# Side-chain replacements in a minibinder against a ribbon-helix-helix protein

The target is a ribbon-helix-helix domain-containing protein from Azospirillum thermophilum, possibly just one domain of it: MARTSGGKEGPLLVCRNVKVSGRRTSLRMEPYIWESLKEICEREGMTLNEICTQIDQRKGEANLTASIRVFIVSYYRTAIGVRGFSENGPSSILRKAMDDAVPLDD

The starting binder has 89 residues: SPEEKLIKLLREWGKDPKEMVEQVAEVLKPRVIKNVFDIFAQYLSNDAEFLERMVKALKEVIPEVSPKIQKVLKKVLKDFEEALKKARQ

The site is mostly helical. Binder helix 1 lies along the target stretch containing R69, V70, V73, Y76 and R77, helix 2 covers target I80, and helix 3 reaches target Y32 and E30. Nothing here has been made or tested: structures and binding effects alike are computed.

Each variant is built on and compared with the template, meaning the best design so far.

## 1. Y43L

Y43L probably leaves the binder holding the target far less tightly. Y43, in helix 3, hydrogen-bonds to target E30 and R69 and rests against R69. Leucine has no polar group and finds no lasting partner, which likely explains the loss. A new hydrogen bond from binder N35 to target S36 does not compensate.

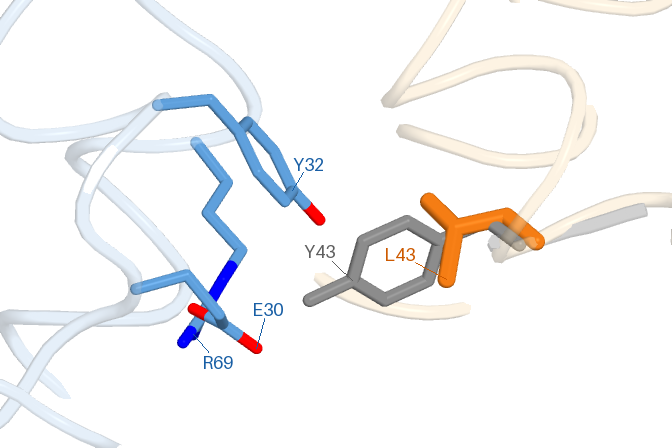
Y43L near target E30, Y32 and R69, with the old side chain gray, the new one orange and target residues blue. Only one of the repeated predictions is pictured each time, with dashes for its possible hydrogen bonds; the description keeps to bonds found in a majority of the models.

## 2. D38S and Q42N

With D38S and Q42N introduced, the predicted complex is tighter. Both sit in helix 3. Serine leans on target Y32 as aspartate did, and the shorter asparagine keeps glutamine's hydrogen bond to Y32 while letting go of target P11. These contacts don't explain the gain, and neither replacement can be credited alone. Both enter the template.

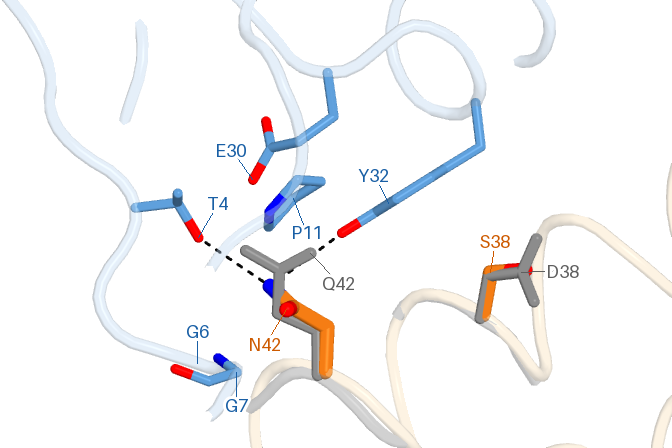
Q42N and D38S with target T4, G6, G7, P11, E30 and Y32.

## 3. W13Y and V32M

W13Y with V32M is expected to lower affinity sharply. In helix 1, W13 spans target V73, Y76, R77 and I80, whereas tyrosine reaches only R77. In helix 3, methionine keeps valine's contacts with target E39 and Y76 and adds S36, and binder K29 pairs with E39. I suspect the smaller ring, though the replacements are not separated.

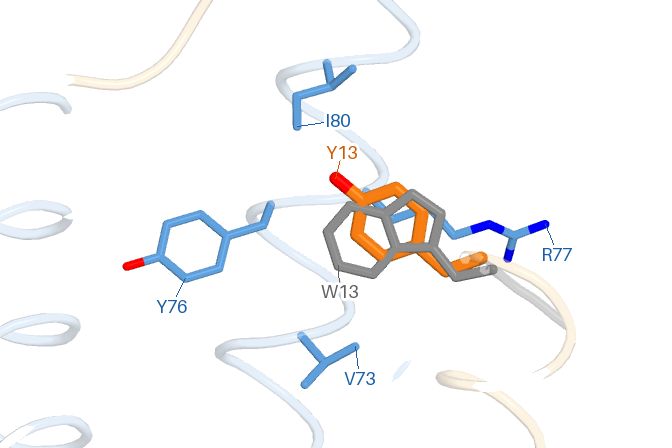
W13Y with target V73, Y76, R77 and I80.

## 4. N42L

Here's the deal with N42L: it is predicted to bind worse. Leucine cannot supply asparagine's hydrogen bond to target Y32 and only grazes Y32 and E30. Binder Y43 also loses its bond to E30, although binder K29 gains a salt bridge to target E39. Position 42 seems to favor an amide.

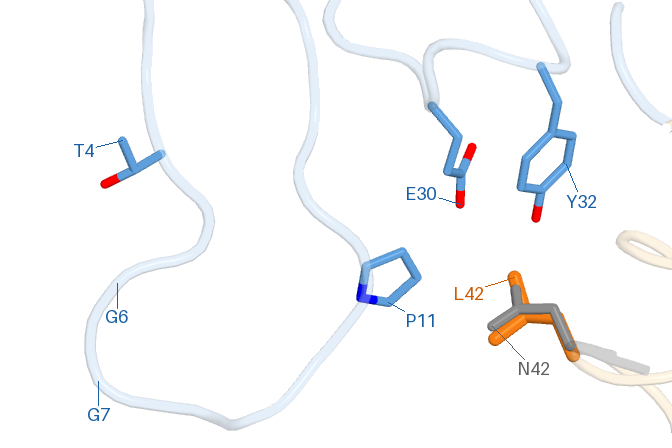
N42L with target T4, G6, G7, P11, E30 and Y32.

## 5. L6I

Against the template, L6I has far lower predicted affinity. L6, in helix 1, nestles against target R69, V70 and V73. With isoleucine the binder cannot be placed reliably, so there are no new contacts to read. Branching next to the backbone may suit this spot poorly.

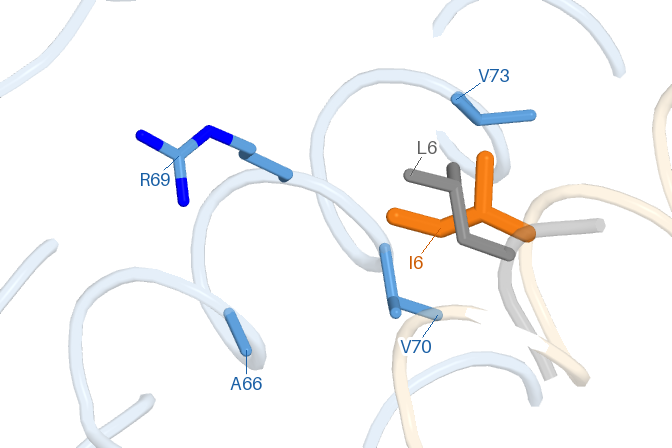
L6I with target A66, R69, V70 and V73.

## 6. W13F

The way I see it, W13F is a predicted loss for binding. Phenylalanine still covers target Y76, R77 and I80 but misses V73, and binder L28 slips off Y76. Binder R31 gains a salt bridge to target E35, yet tryptophan's broader ring appears to matter more.

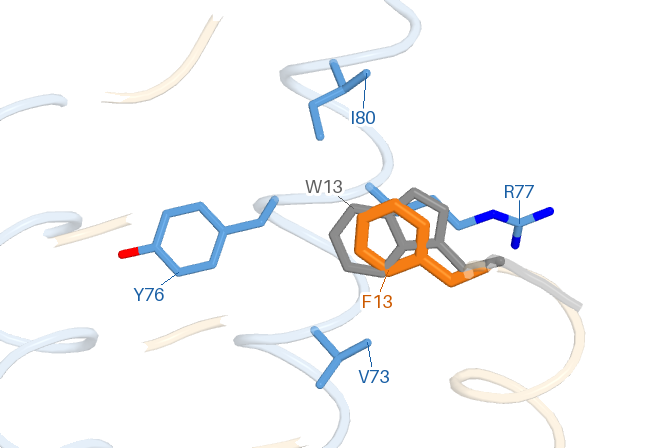
W13F with target V73, Y76, R77 and I80.

## 7. L9V and E12F

Together, L9V and E12F probably loosen binding a great deal. In helix 1, L9 lies against target V73, S74 and R77, while the shorter valine just brushes V73. Phenylalanine gives up E12's salt bridge to R77 and settles on nothing else. The binder also shifts, and either replacement could be responsible.

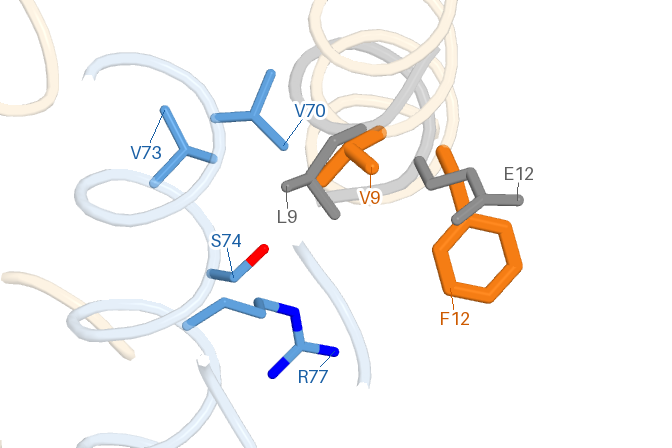
L9V and E12F with target V70, V73, S74 and R77.

## 8. E12Q and V36Y

When E12Q and V36Y are introduced, the modelled complex is about as tight as before. The binder sits differently, however. Position 12 trades its salt bridge to target R77 for contact with target Y32. Position 36, in helix 3, leaves target Y76 for V70 and V73, hydrogen-bonding to V70's backbone. This says little about either replacement in the original orientation, and neither is kept.

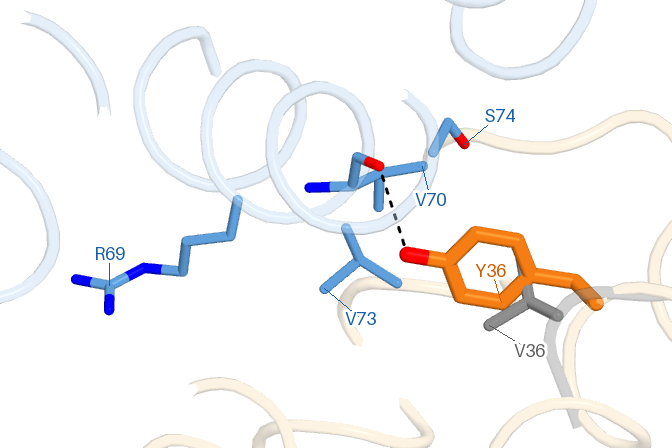
V36Y with target R69, V70, V73 and S74, the old binder laid onto the new pose.

## 9. V24K

V24K is expected to cut affinity severely. V24, in helix 2, makes a hydrophobic contact with target I80 that lysine hardly maintains. Binder L28 also loses target Y76, and binder Y43 its bond to target E30. A long, charged side chain is presumably a poor match for this greasy patch.

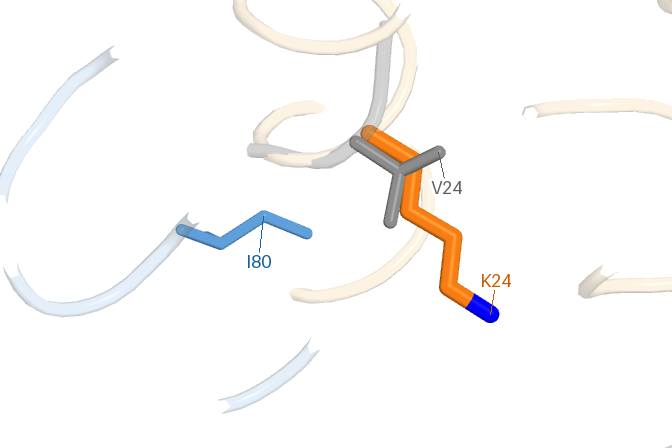
V24K beside target I80.

## 10. L6R

As for L6R, it is predicted to bind worse. The binder moves, taking position 6 from target R69, V70 and V73 over to Y76, R77 and I80, where the new arginine lies near R77's like charge. Binder L9 loses target S74 and R77, and binder L28 loses Y76. Arginine apparently cannot fill leucine's place.

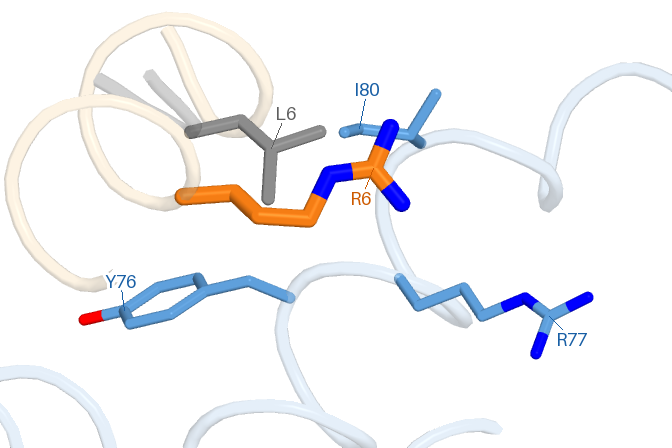
L6R with target Y76, R77 and I80, the old binder laid onto the new pose.

## 11. L9A

Computed affinity for L9A is lower than the template's. Leucine reaches target V73, S74 and R77, but alanine's methyl only skims V73 and R77. The likely cost is packing lost with nothing in return.

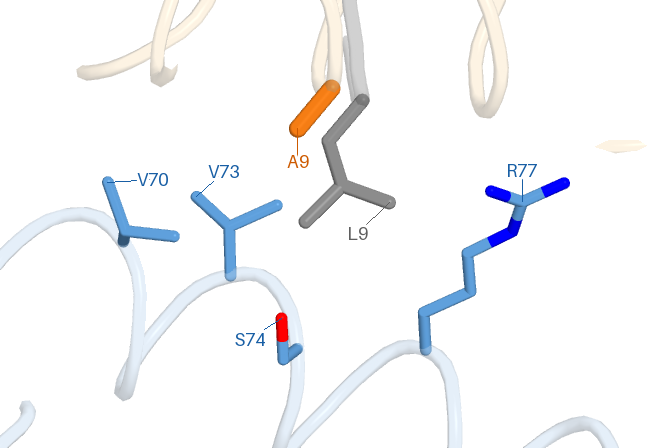
L9A with target V70, V73, S74 and R77.

## 12. W13G

I read W13G as a large predicted loss. Glycine holds none of tryptophan's contacts with target V73, Y76, R77 and I80, and binder L9 comes away from target S74. Glycine also tends to destabilize helices, which may add to the effect.

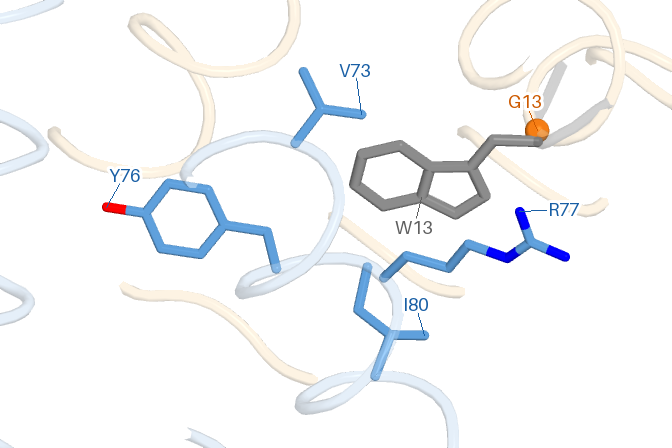
W13G with target V73, Y76, R77 and I80.

## 13. Y43E

Y43E probably leaves the binder gripping the target more tightly. Glutamate drops tyrosine's contacts with target E30 and R69 and forms a salt bridge to target R3, despite lying near the negative E30. Binder E3 gains contact with target A66, while binder E12 loses its bridge to target R77. Taken with Y43L, this suggests that position 43 needs a polar partner more than a ring. Y43E joins the template.

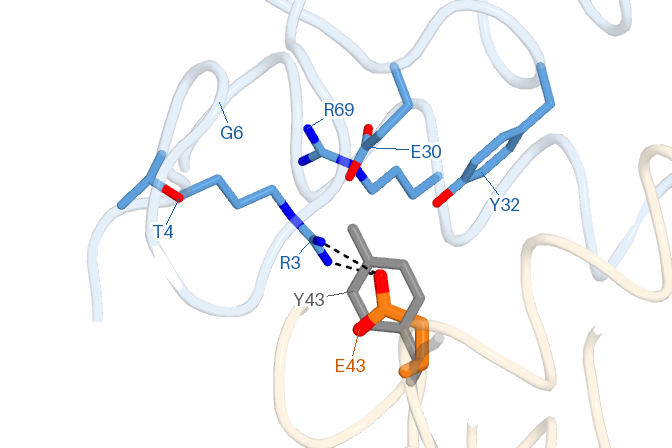
Y43E with target R3, T4, G6, E30, Y32 and R69.

## 14. W13N

With W13N, the predicted complex is much weaker. No dependable binding arrangement emerges, so the new contacts are unknown. A small amide is unlikely to cover the surface that tryptophan spans from target V73 to I80.

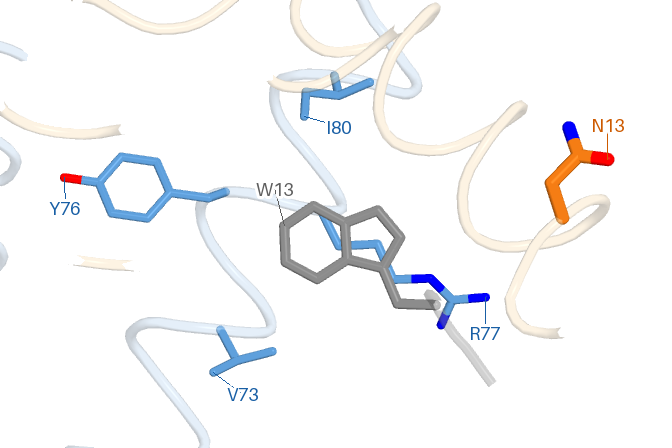
W13N with target V73, Y76, R77 and I80, the variant laid onto the earlier design's pose.

## 15. S38A

S38A is expected to leave affinity essentially intact. Alanine rests on target Y32 just as serine does, so the hydroxyl seems dispensable. The template keeps serine.

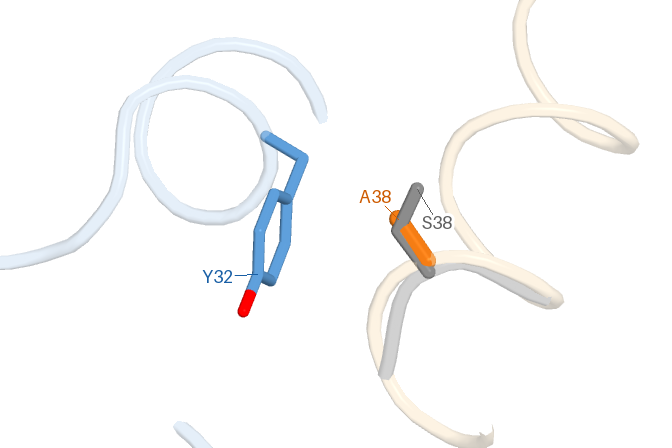
S38A beside target Y32.

## 16. L6F and R31I

Here's how L6F with R31I fares: it is predicted to bind worse. Phenylalanine keeps leucine's contacts with target R69, V70 and V73, but binder L9 loses V73, S74 and R77. In helix 3, position 31 only grazes target E35 before and after. Salt bridges from binder E12 to target R77 and binder K29 to target E39 don't make up the difference. The ring may crowd L9 out, though R31I could contribute.

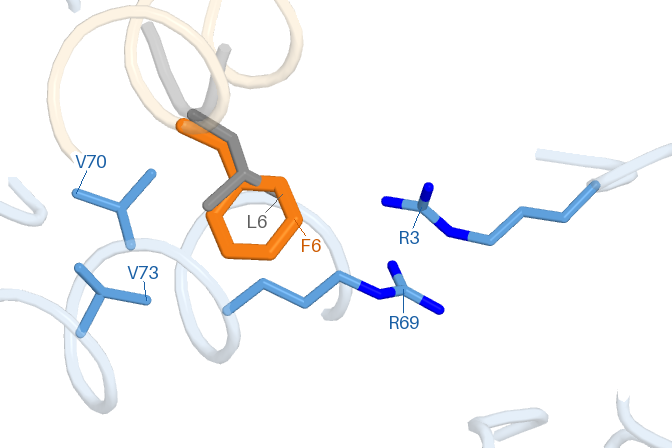
L6F with target R3, R69, V70 and V73.

## 17. L9D and N35D

Predicted affinity for L9D with N35D is similar to the template's. D9 abandons leucine's packing and sits near the like charge of target D100. D35, in helix 3, stays on target Y32 but swaps a hydrogen bond to target E35 for possible repulsion. Binder K5 loses its bond to the backbone of target A101 but pairs with D100, and binder K29 and R31 both pair with target E39. Those salt bridges may offset the losses. Neither replacement is kept.

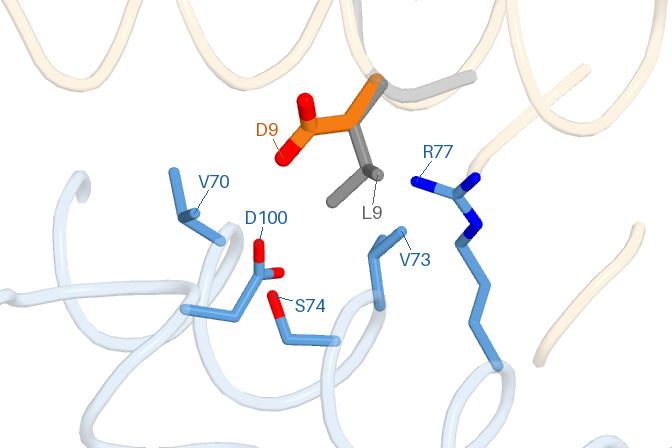
L9D with target V70, V73, S74, R77 and D100.

## What the predictions favor

The best design carries D38S, Q42N and Y43E. It is predicted to bind far better than the start, with a confidently modelled interface: SPEEKLIKLLREWGKDPKEMVEQVAEVLKPRVIKNVFSIFANELSNDAEFLERMVKALKEVIPEVSPKIQKVLKKVLKDFEEALKKARQ

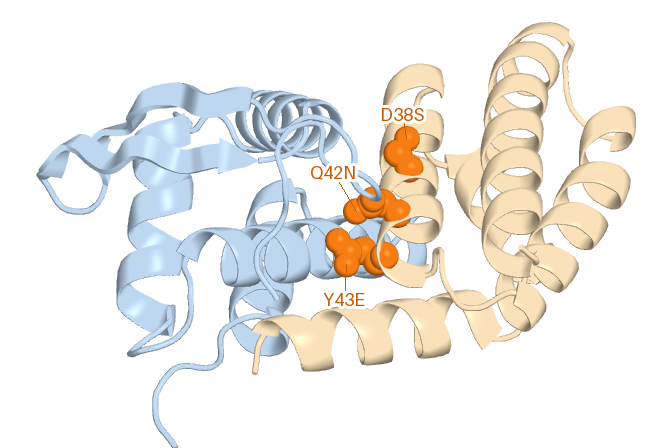
The final complex, with the target pale blue, the binder pale orange and side chains that differ from the start as orange spheres.

The predictions favor a hydrophobic center over target V70, V73, Y76 and I80. That means tryptophan at binder position 13, leucine at 6 and valine rather than lysine at 24. Leucine is also the safest choice at 9, although aspartate is tolerated alongside N35D.

At the helix 3 edge, they favor an amide at binder position 42 to hydrogen-bond to target Y32, and glutamate at 43 to pair with target R3. Serine and alanine serve about equally at 38.

Avoid shrinking W13, changing the shape or charge of L6, putting a positive charge against target I80, or replacing the polar side chains at 42 and 43 with leucine.